Substitutions in a minibinder against DinB

The target is the damage-inducible protein DinB from a Gemmatimonadota bacterium.

Target sequence: MSLSAHLIAQLDAELDASKRVIERIPESMYAWQPHDKSFKALDLATHVANLISWGAMILTTEDLDFASEEMQNWKPPTADTAGEVLQLLEQNGAQVRGILGSMSDEDLETSWTMRMGEQIYSSDPRHFAFARWVLAHQAHHRGQLTVYLRLRDVPVPGIFGPSADETEM

Starting binder sequence: GADKFEKRFDKMLAKFLAEKDGPEAREANSDFQDEYNELKKEIEKAIKNAKDKDEKKEIEKYLEKMKATFAKEVGEFQIKHEAN

A model of the two together, with the target as the first chain:
């Protein structure tokens, strides 16, 4: 199995999992946050979807410089509803899947660098950077979002098997 | 001179620093970016129109200091709030 085929399979599983969590968020929860330093629920869901789009940058550039003019002027996309977040997730997923499908193992073995000016934070093969900073990272935040659901008495979906709320007859 | 620009930037920076870790952090960053870009344009215009060579040098030196501070603060924000 090629590196791209493996990553696409993982991406599709992660997109489905995140869709099932995000679609549970009721409108009453959008502005709620468990702590002043935490995301509001809708913002956290948007962050999950936006992290997928960083995959396009990792796959098509050589680096990301957080001191760059591009990053100085960058603002995250916003969403007003969980439905809009789901559209963003789907769009970002399709973009990244298309890019992965065009990439060889050699392309994915090439290093990608995350830095602040001359300070290098990491430099890893693209496949590793994608798996870490896109797949694992958005899953980390999806995990936070399931705790938000629980704290607000919203049913939590089964992702890696049944949840306390998703019991079959 | 550069004093009026420095006072304006210091005010917007102080507001950003007070809000960047709170519930409206993203709005604070967006506002900081917008206000900074407006001020930068005004400074660049002042440099272009300056007739006093010493005043021009003072404003140019301040512009470079301001740009460095802004790049650092916003870059750190992007790492902390959007890449994490």
């Amino acid at each position: 199995m090629s590196l791209s085929a493996h990553l696409i399979a993982q991406l599709d599983a992660e997109l489905d999992a995140s869709k099932r969590v995000i679609e549970r968020i009721p409108e009453s929860m959008y502005a709620w946050q468990p702590h002043d330093k935490s995301f509001k629920a809708l913002d956290l869901a948007t962050h999950v979807a936006n992290l997928i789009s960083w995959g396009a940058m990792i796959l098509t550039t050589e680096d990301l410089d957080f001191a760059s003019e591009e990053m100085q002027n960058w603002k995250p996309p916003t969403a007003d509803t969980a439905g809009e977040v789901l559209q963003l997730l789907e769009q970002n997923g399709a973009q990244v899947r298309g890019i992965l499908g065009s990439m060889s193992d050699e392309d994915l073995e090439t290093s990608w660098t995350m830095r602040m000016g001359e300070q290098i934070y990491s430099s890893d093969p693209r496949h590793f950077a994608f798996a870490r900073w896109v797949l694992a990272h958005q899953a980390h935040h999806r995990g936070q979002l399931t705790v938000y659901l629980r704290l607000r008495d919203v049913p939590v979906p089964g992702i890696f098997g049944p949840s306390a709320d998703e019991t079959e007859m | 001179g550069a004093d009026k620009f420095e006072k304006r930037f210091d005010k917007m920076l102080a507001k950003f620093l007070a809000e960047k870790d709170g519930p409206e952090a993203r709005e604070a960053n967006s506002d900081f970016q917008d206000e900074y870009n407006e001020l930068k344009k005004e400074i660049e215009k002042a440099i272009k129109n300056a007739k006093d060579k010493d005043e021009k040098k003072e404003i140019e030196k301040y512009l470079e200091k301001m740009k460095a501070t802004f790049a650092k603060e916003v870059g750190e924000f992007q790492i902390k709030h959007e890449a994490n």

All structures and changes in binding described here are computed predictions, not measurements.

Round 1. The starting binder, our first parent, receives R to M at position 26 and Q to K at 33, both in helix 2. R26 rests on the target's F39, while Q33 lies against target N73 and K75 and hydrogen-bonds to the W74 backbone. The predicted hold on the target is looser. No reliable pose emerges. A lysine near K75 might be repelled, but either substitution could be responsible. The parent stays.

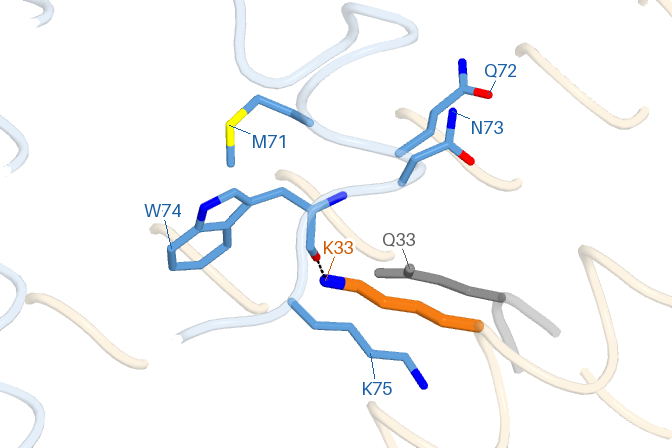
Q to K at binder position 33 near target N73, W74 and K75, with the old side chain gray, the new one orange and target residues blue. Only one of the repeated predictions is pictured each time, with dashes for its possible hydrogen bonds; the text follows the consensus of the predictions, so the two can differ.

Round 2. K to S at position 72 shortens a helix 3 residue that only grazes the target's M116. The variant probably binds about as well as the parent, according to the model. Serine grazes M116 too, suggesting that this position contributes little. The parent is kept.

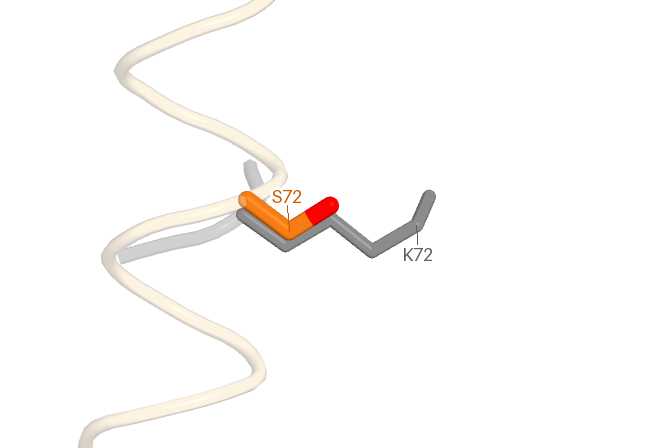
K to S at binder position 72, with no target residue close enough to draw.

Round 3. Helix 3 takes Q to V at position 78 and A to S at 83. Q78 nestles against target F66, M71 and W74 and hydrogen-bonds to the backbones of the latter two; A83 touches F66. The computed effect on binding is detrimental, and the binder cannot be placed with confidence. Valine, short and branched at its beta carbon, may fill glutamine's space poorly, though the serine could also matter. Neither is retained.

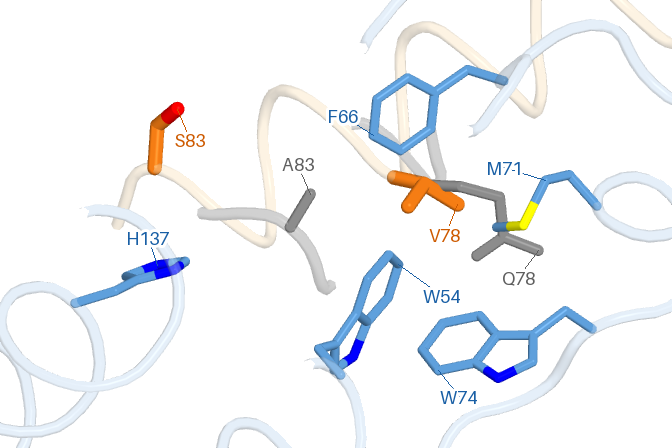
Q to V at binder position 78 and A to S at 83, with target F66, M71 and W74.

Round 4. This round combines Q to H at position 33, K to V at 72, Q to I at 78 and A to Q at 83. The old residues meet the target's N73 to K75 stretch, the edge of M116, the F66/M71/W74 patch and F66, respectively. In the model, the variant looks like a far worse binder than the parent. Without a trustworthy pose the blame cannot be divided, although isoleucine shares valine's branching. All are discarded.

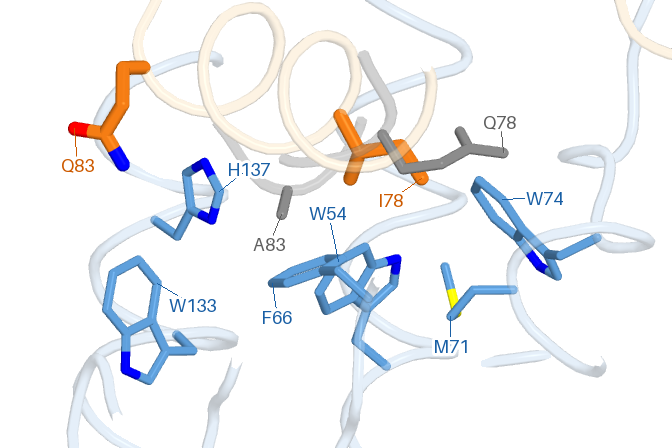
Q to I at binder position 78 and A to Q at 83, with target F66, M71, W74 and W133.

Round 5. E to Y at position 82 replaces a helix 3 glutamate lying against target W74 and P76. With tyrosine present, predicted binding appears enhanced. Y82 keeps those neighbors, adds packing against target H47 and W54, and hydrogen-bonds to H47 through its backbone, while binder Q33 slips off N73. An aromatic ring probably suits this ring-lined surface better than a carboxylate, which is costly to shield from water. This variant becomes the parent.

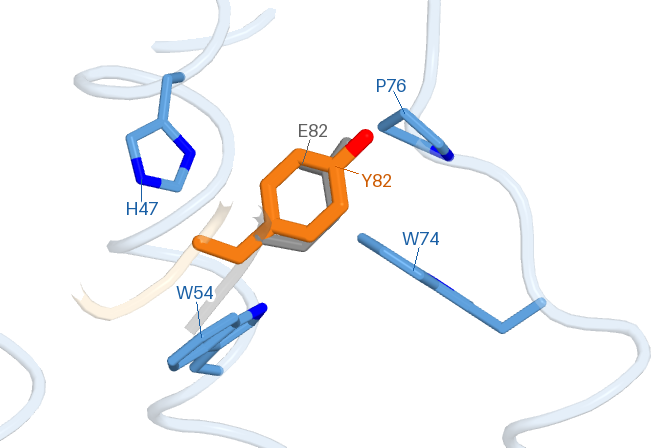
E to Y at binder position 82, with target H47, W54, W74 and P76.

Round 6. The changes are R to K at position 26, which leans on target F39, and K to L at 40, which in this parent forms a salt bridge with target E69. The modelled grip on the target loosens. K26 trades F39 for a salt bridge with D43, L40 finds no lasting partner, and binder Y82 loses H47. Both arginine's flat stacking surface and the charge pairing with E69 may be missed. The parent stands.

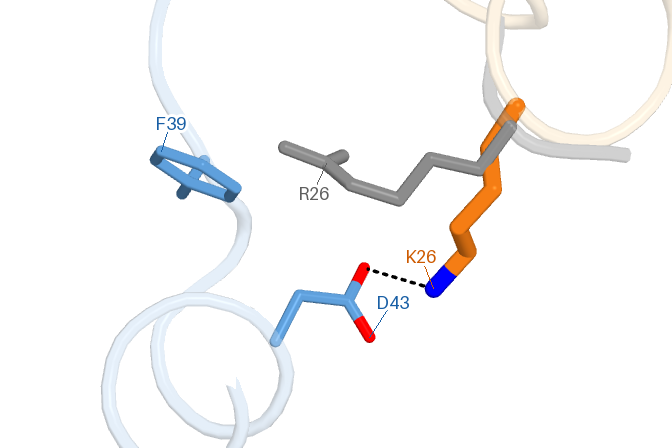
R to K at binder position 26, with target F39 and D43.

Round 7. The substitutions are D to Q at position 34, Q to V at 78, I to M at 79 and A to I at 83. D34 pairs with the target's K75, Q78 sits on the F66/M71/W74 patch, I79 contacts F66 and Y121, and A83 now brushes H137. The variant is expected to bind worse, most likely. Q34 loses the salt bridge, V78 reaches only W74, and binder E24, S30 and Q33 shed contacts. M79 keeps its partners, while I83 packs against W54 and F66 and makes backbone hydrogen bonds to target histidines. The losses seem to outweigh these gains, and the set is dropped.

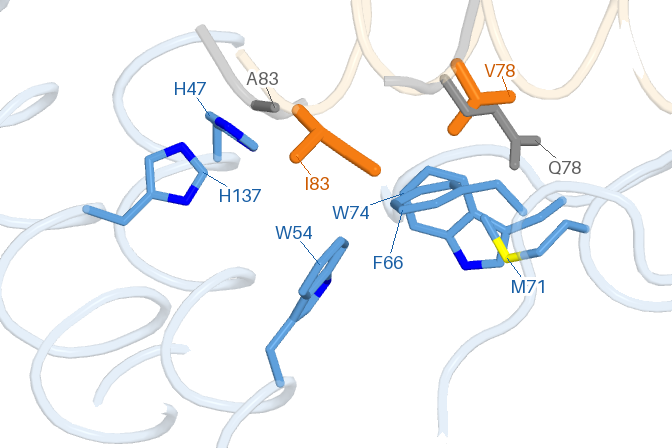
A to I at binder position 83 and Q to V at 78, with target W54, F66, M71 and W74.

Round 8. Next come E to D at loop position 24, N to F at 37, Q to F at 78 and A to N at 83. E24 forms a salt bridge with the target's K40, N37 hydrogen-bonds to N73, and Q78 and A83 sit as before. The predicted effect is neutral. D24 keeps the bridge, F37 lies on Q72 and N73, and N83 engages H137. F78 gives up glutamine's hydrogen bonds but covers W54, F66, M71 and W74, while binder Y82 loses W54 and W74. The two rings may compete for one surface. The parent is unchanged.

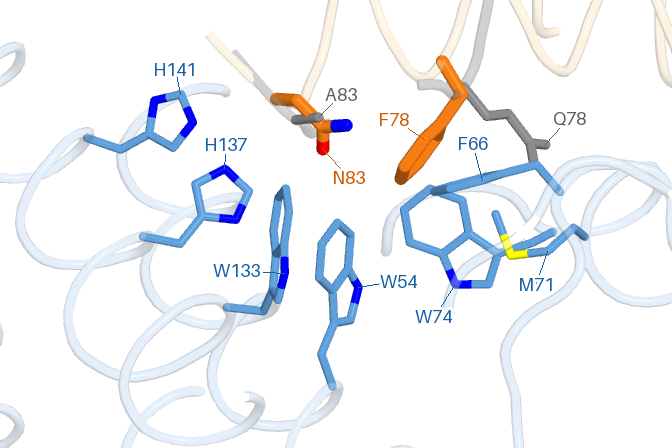
Q to F at binder position 78 and A to N at 83, with target W54, F66, W74 and H137.

Round 9. Helix 3 receives L to F at position 63, which has no stable target contact, and F to H at 70, which rests on target Q72. Computationally, this looks like a better binder than the parent. H70 keeps the packing and adds a hydrogen bond to Q72, plausibly because a polar ring complements an amide. Binder Q33 regains N73 but loses a bond to the Q72 backbone. F63 stays off the target, though it could act through the fold. Both are carried forward.

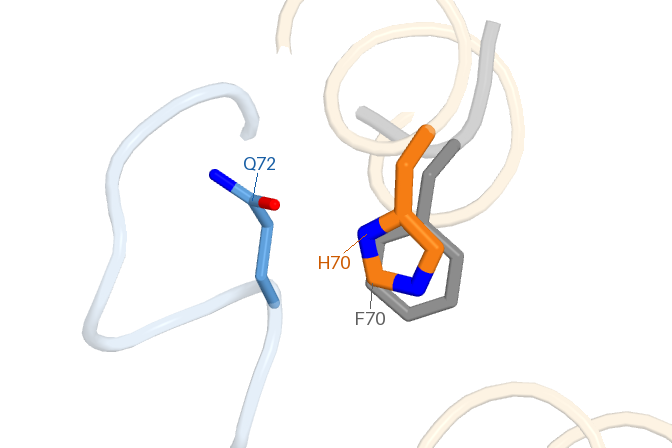
F to H at binder position 70, with target Q72.

Round 10. P to N at loop position 23 accompanies V to L at 74 in helix 3. P23 touches the target's D36, and V74 its Q72. With these substitutions, modelled binding appears diminished. N23 hydrogen-bonds to the target's Q33 and lies against its K40, binder D21 meets target K37, and L74 stays on Q72. These contacts do not explain the decline; losing proline's rigidity is one possibility. Neither is kept.

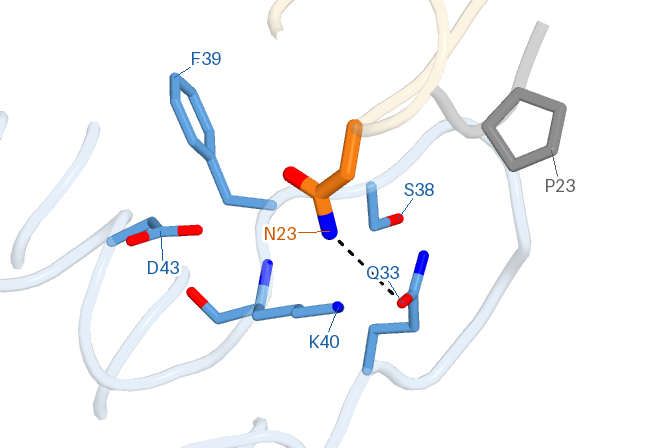
P to N at binder position 23, with the old binder laid onto the new pose, near target Q33, F39 and K40.

Round 11. H to R at position 70 replaces the ring that packs against and hydrogen-bonds to target Q72. The computed hold on the target is looser. R70 bonds to the Q72 backbone but no longer packs there, and binder A71 and S30 lose their contacts with Q72 and K75. A compact ring probably fits this spot better than a long, flexible, charged chain. Histidine stays.

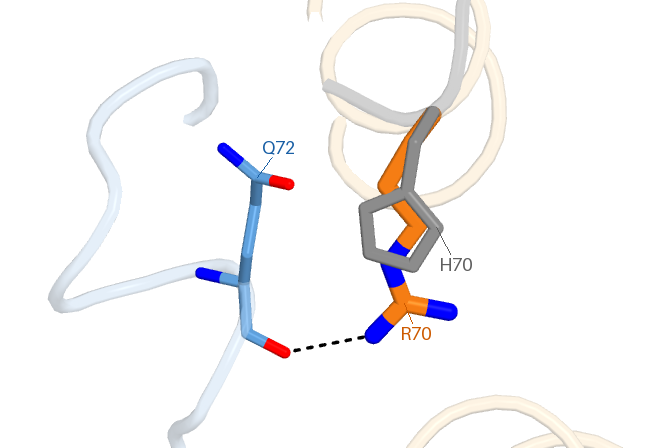
H to R at binder position 70, with target Q72.

Round 12. Q to H at position 33 is now tried alone. The glutamine lies along target N73 and K75 and bonds to the W74 backbone. The variant is predicted to bind far worse. H33 keeps that packing but bonds to the Q72 backbone instead, and binder P23, S30 and Q78 lose contact with target D36, K75 and W74. The stiffer ring may misalign the binder against this loop, which could also help explain round 4. Glutamine remains.

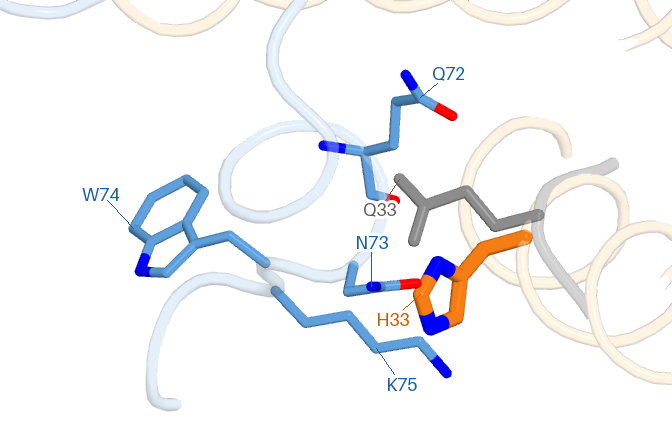
Q to H at binder position 33, with target Q72, N73, W74 and K75.

Round 13. E to K at position 64 reverses a charge in helix 3, at a site with no persistent target contact. The effect on predicted binding is neutral. Lysine makes no lasting contact either, so the charge here seems unimportant. The parent carries on.

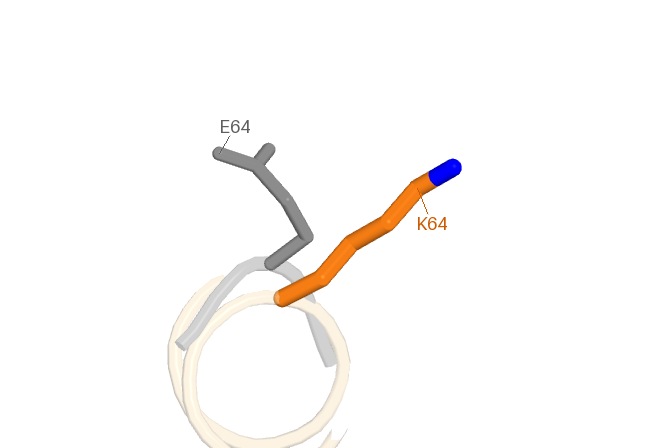
E to K at binder position 64, with no target residue near enough to show.

Round 14. The substitutions are N to K at position 29, K to E at 45, Q to L at 78 and N to A at 84. N29 and K45, in helix 2, do not engage the target steadily; Q78 occupies the F66/M71/W74 patch, and the terminal N84 bonds through its backbone to target H141. The variant looks like a better binder than the parent in the model. K29 reaches the target's Q72 backbone, L78 packs on M71, and the A84 backbone bonds to H47, H137 and H141, while E45 stays clear. Binder Q33 exchanges its W74 bond for one to N73, so neither that bond nor those of Q78 appear indispensable. Leucine is nonpolar and branches farther out than valine, which may suit the patch, but no single substitution can be credited. All enter the parent.

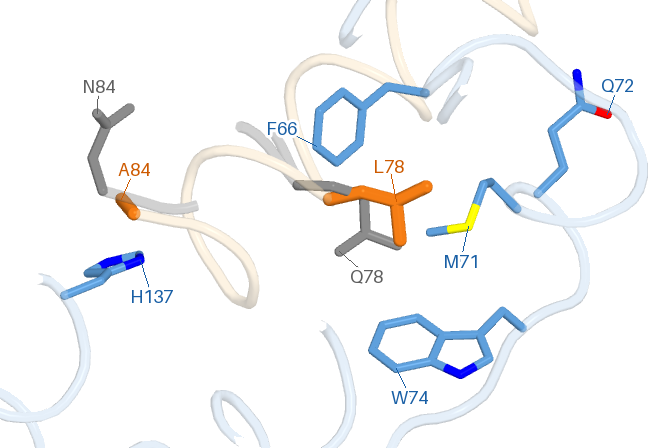
Q to L at binder position 78 and N to A at 84, with target F66, M71, W74 and H137.

Round 15. F to Y at position 9 in helix 1 is paired with A to E at loop position 50. Neither old residue has a steady target contact. In their replacements' presence, computed binding appears enhanced. Y9 and E50 also lie off the interface, so contacts offer no explanation; an effect on the binder's own fold is conceivable. Both are adopted.

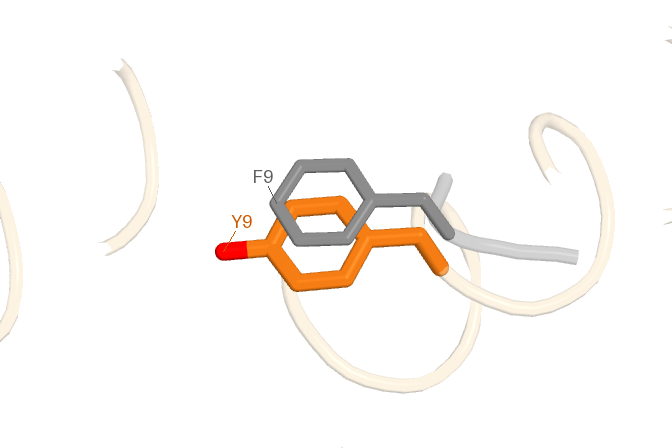
F to Y at binder position 9, with no target residue within drawing range.

Round 16. This round makes K to R at position 40, L to V at 78, H to L at 81 and A to Q at 83. K40 pairs with target E69, L78 now touches both F66 and M71, H81 skims F39, and A83 rests on F66. The predicted hold becomes far looser. R40 preserves the salt bridge and L81 remains peripheral, but V78 loses M71 and Q83 moves to W133. Binder Y82 also loses P76, and A84 its bond to H137. Poorer packing at the end of helix 3 is a likely cause. The parent is retained.

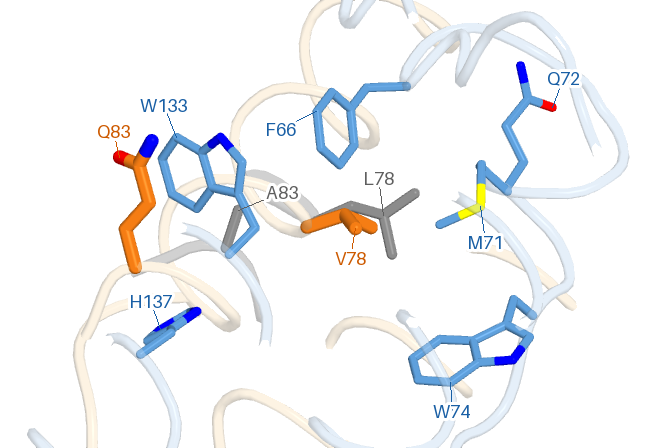
L to V at binder position 78 and A to Q at 83, with target F66, M71, W74 and W133.

The best design comes from round 15 and is predicted to bind far better than the start, with a confidently modelled interface. It carries Y9, K29, E45, E50, F63, H70, L78, Y82 and A84.

Final binder sequence: GADKFEKRYDKMLAKFLAEKDGPEAREAKSDFQDEYNELKKEIEEAIKNEKDKDEKKEIEKYFEKMKATHAKEVGEFLIKHYAA

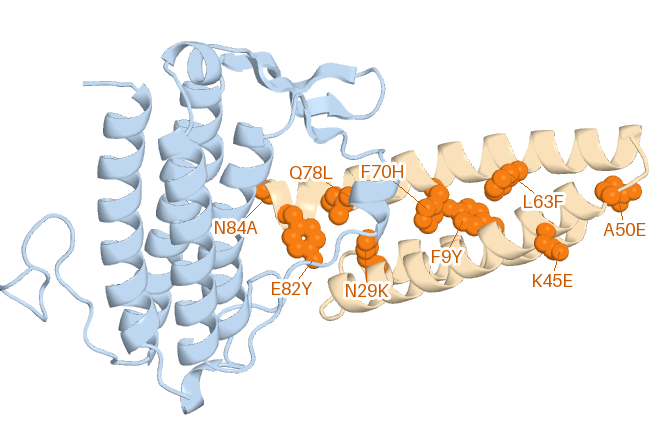
The whole final complex, with the target pale blue, the binder pale orange and side chains that differ from the start as orange spheres.

For this target, the predictions favor a largely nonpolar end to helix 3: binder L78 on target F66 and M71, I79 on F66 and Y121, a small A83 on F66, and an aromatic Y82 on W74 and P76. Tyrosine at 82 is the only gain traced to a single substitution. The backbone of A84 anchors the tail to target H137 and H141.

Along helix 2, they favor polar and charged side chains: binder R26 on target F39, K29 at the Q72 backbone, Q33 and N37 bonding to N73, D34 paired with K75, and K40 with E69. Near target Q72, they support keeping binder V74 and choosing histidine over arginine at 70, although H70 makes no steady contact in the final model.

The clearest thing to avoid is histidine at 33. Valine or isoleucine at 78, and removal of the charge at 34 or 40, also consistently accompany weaker predicted binding, though always alongside other substitutions.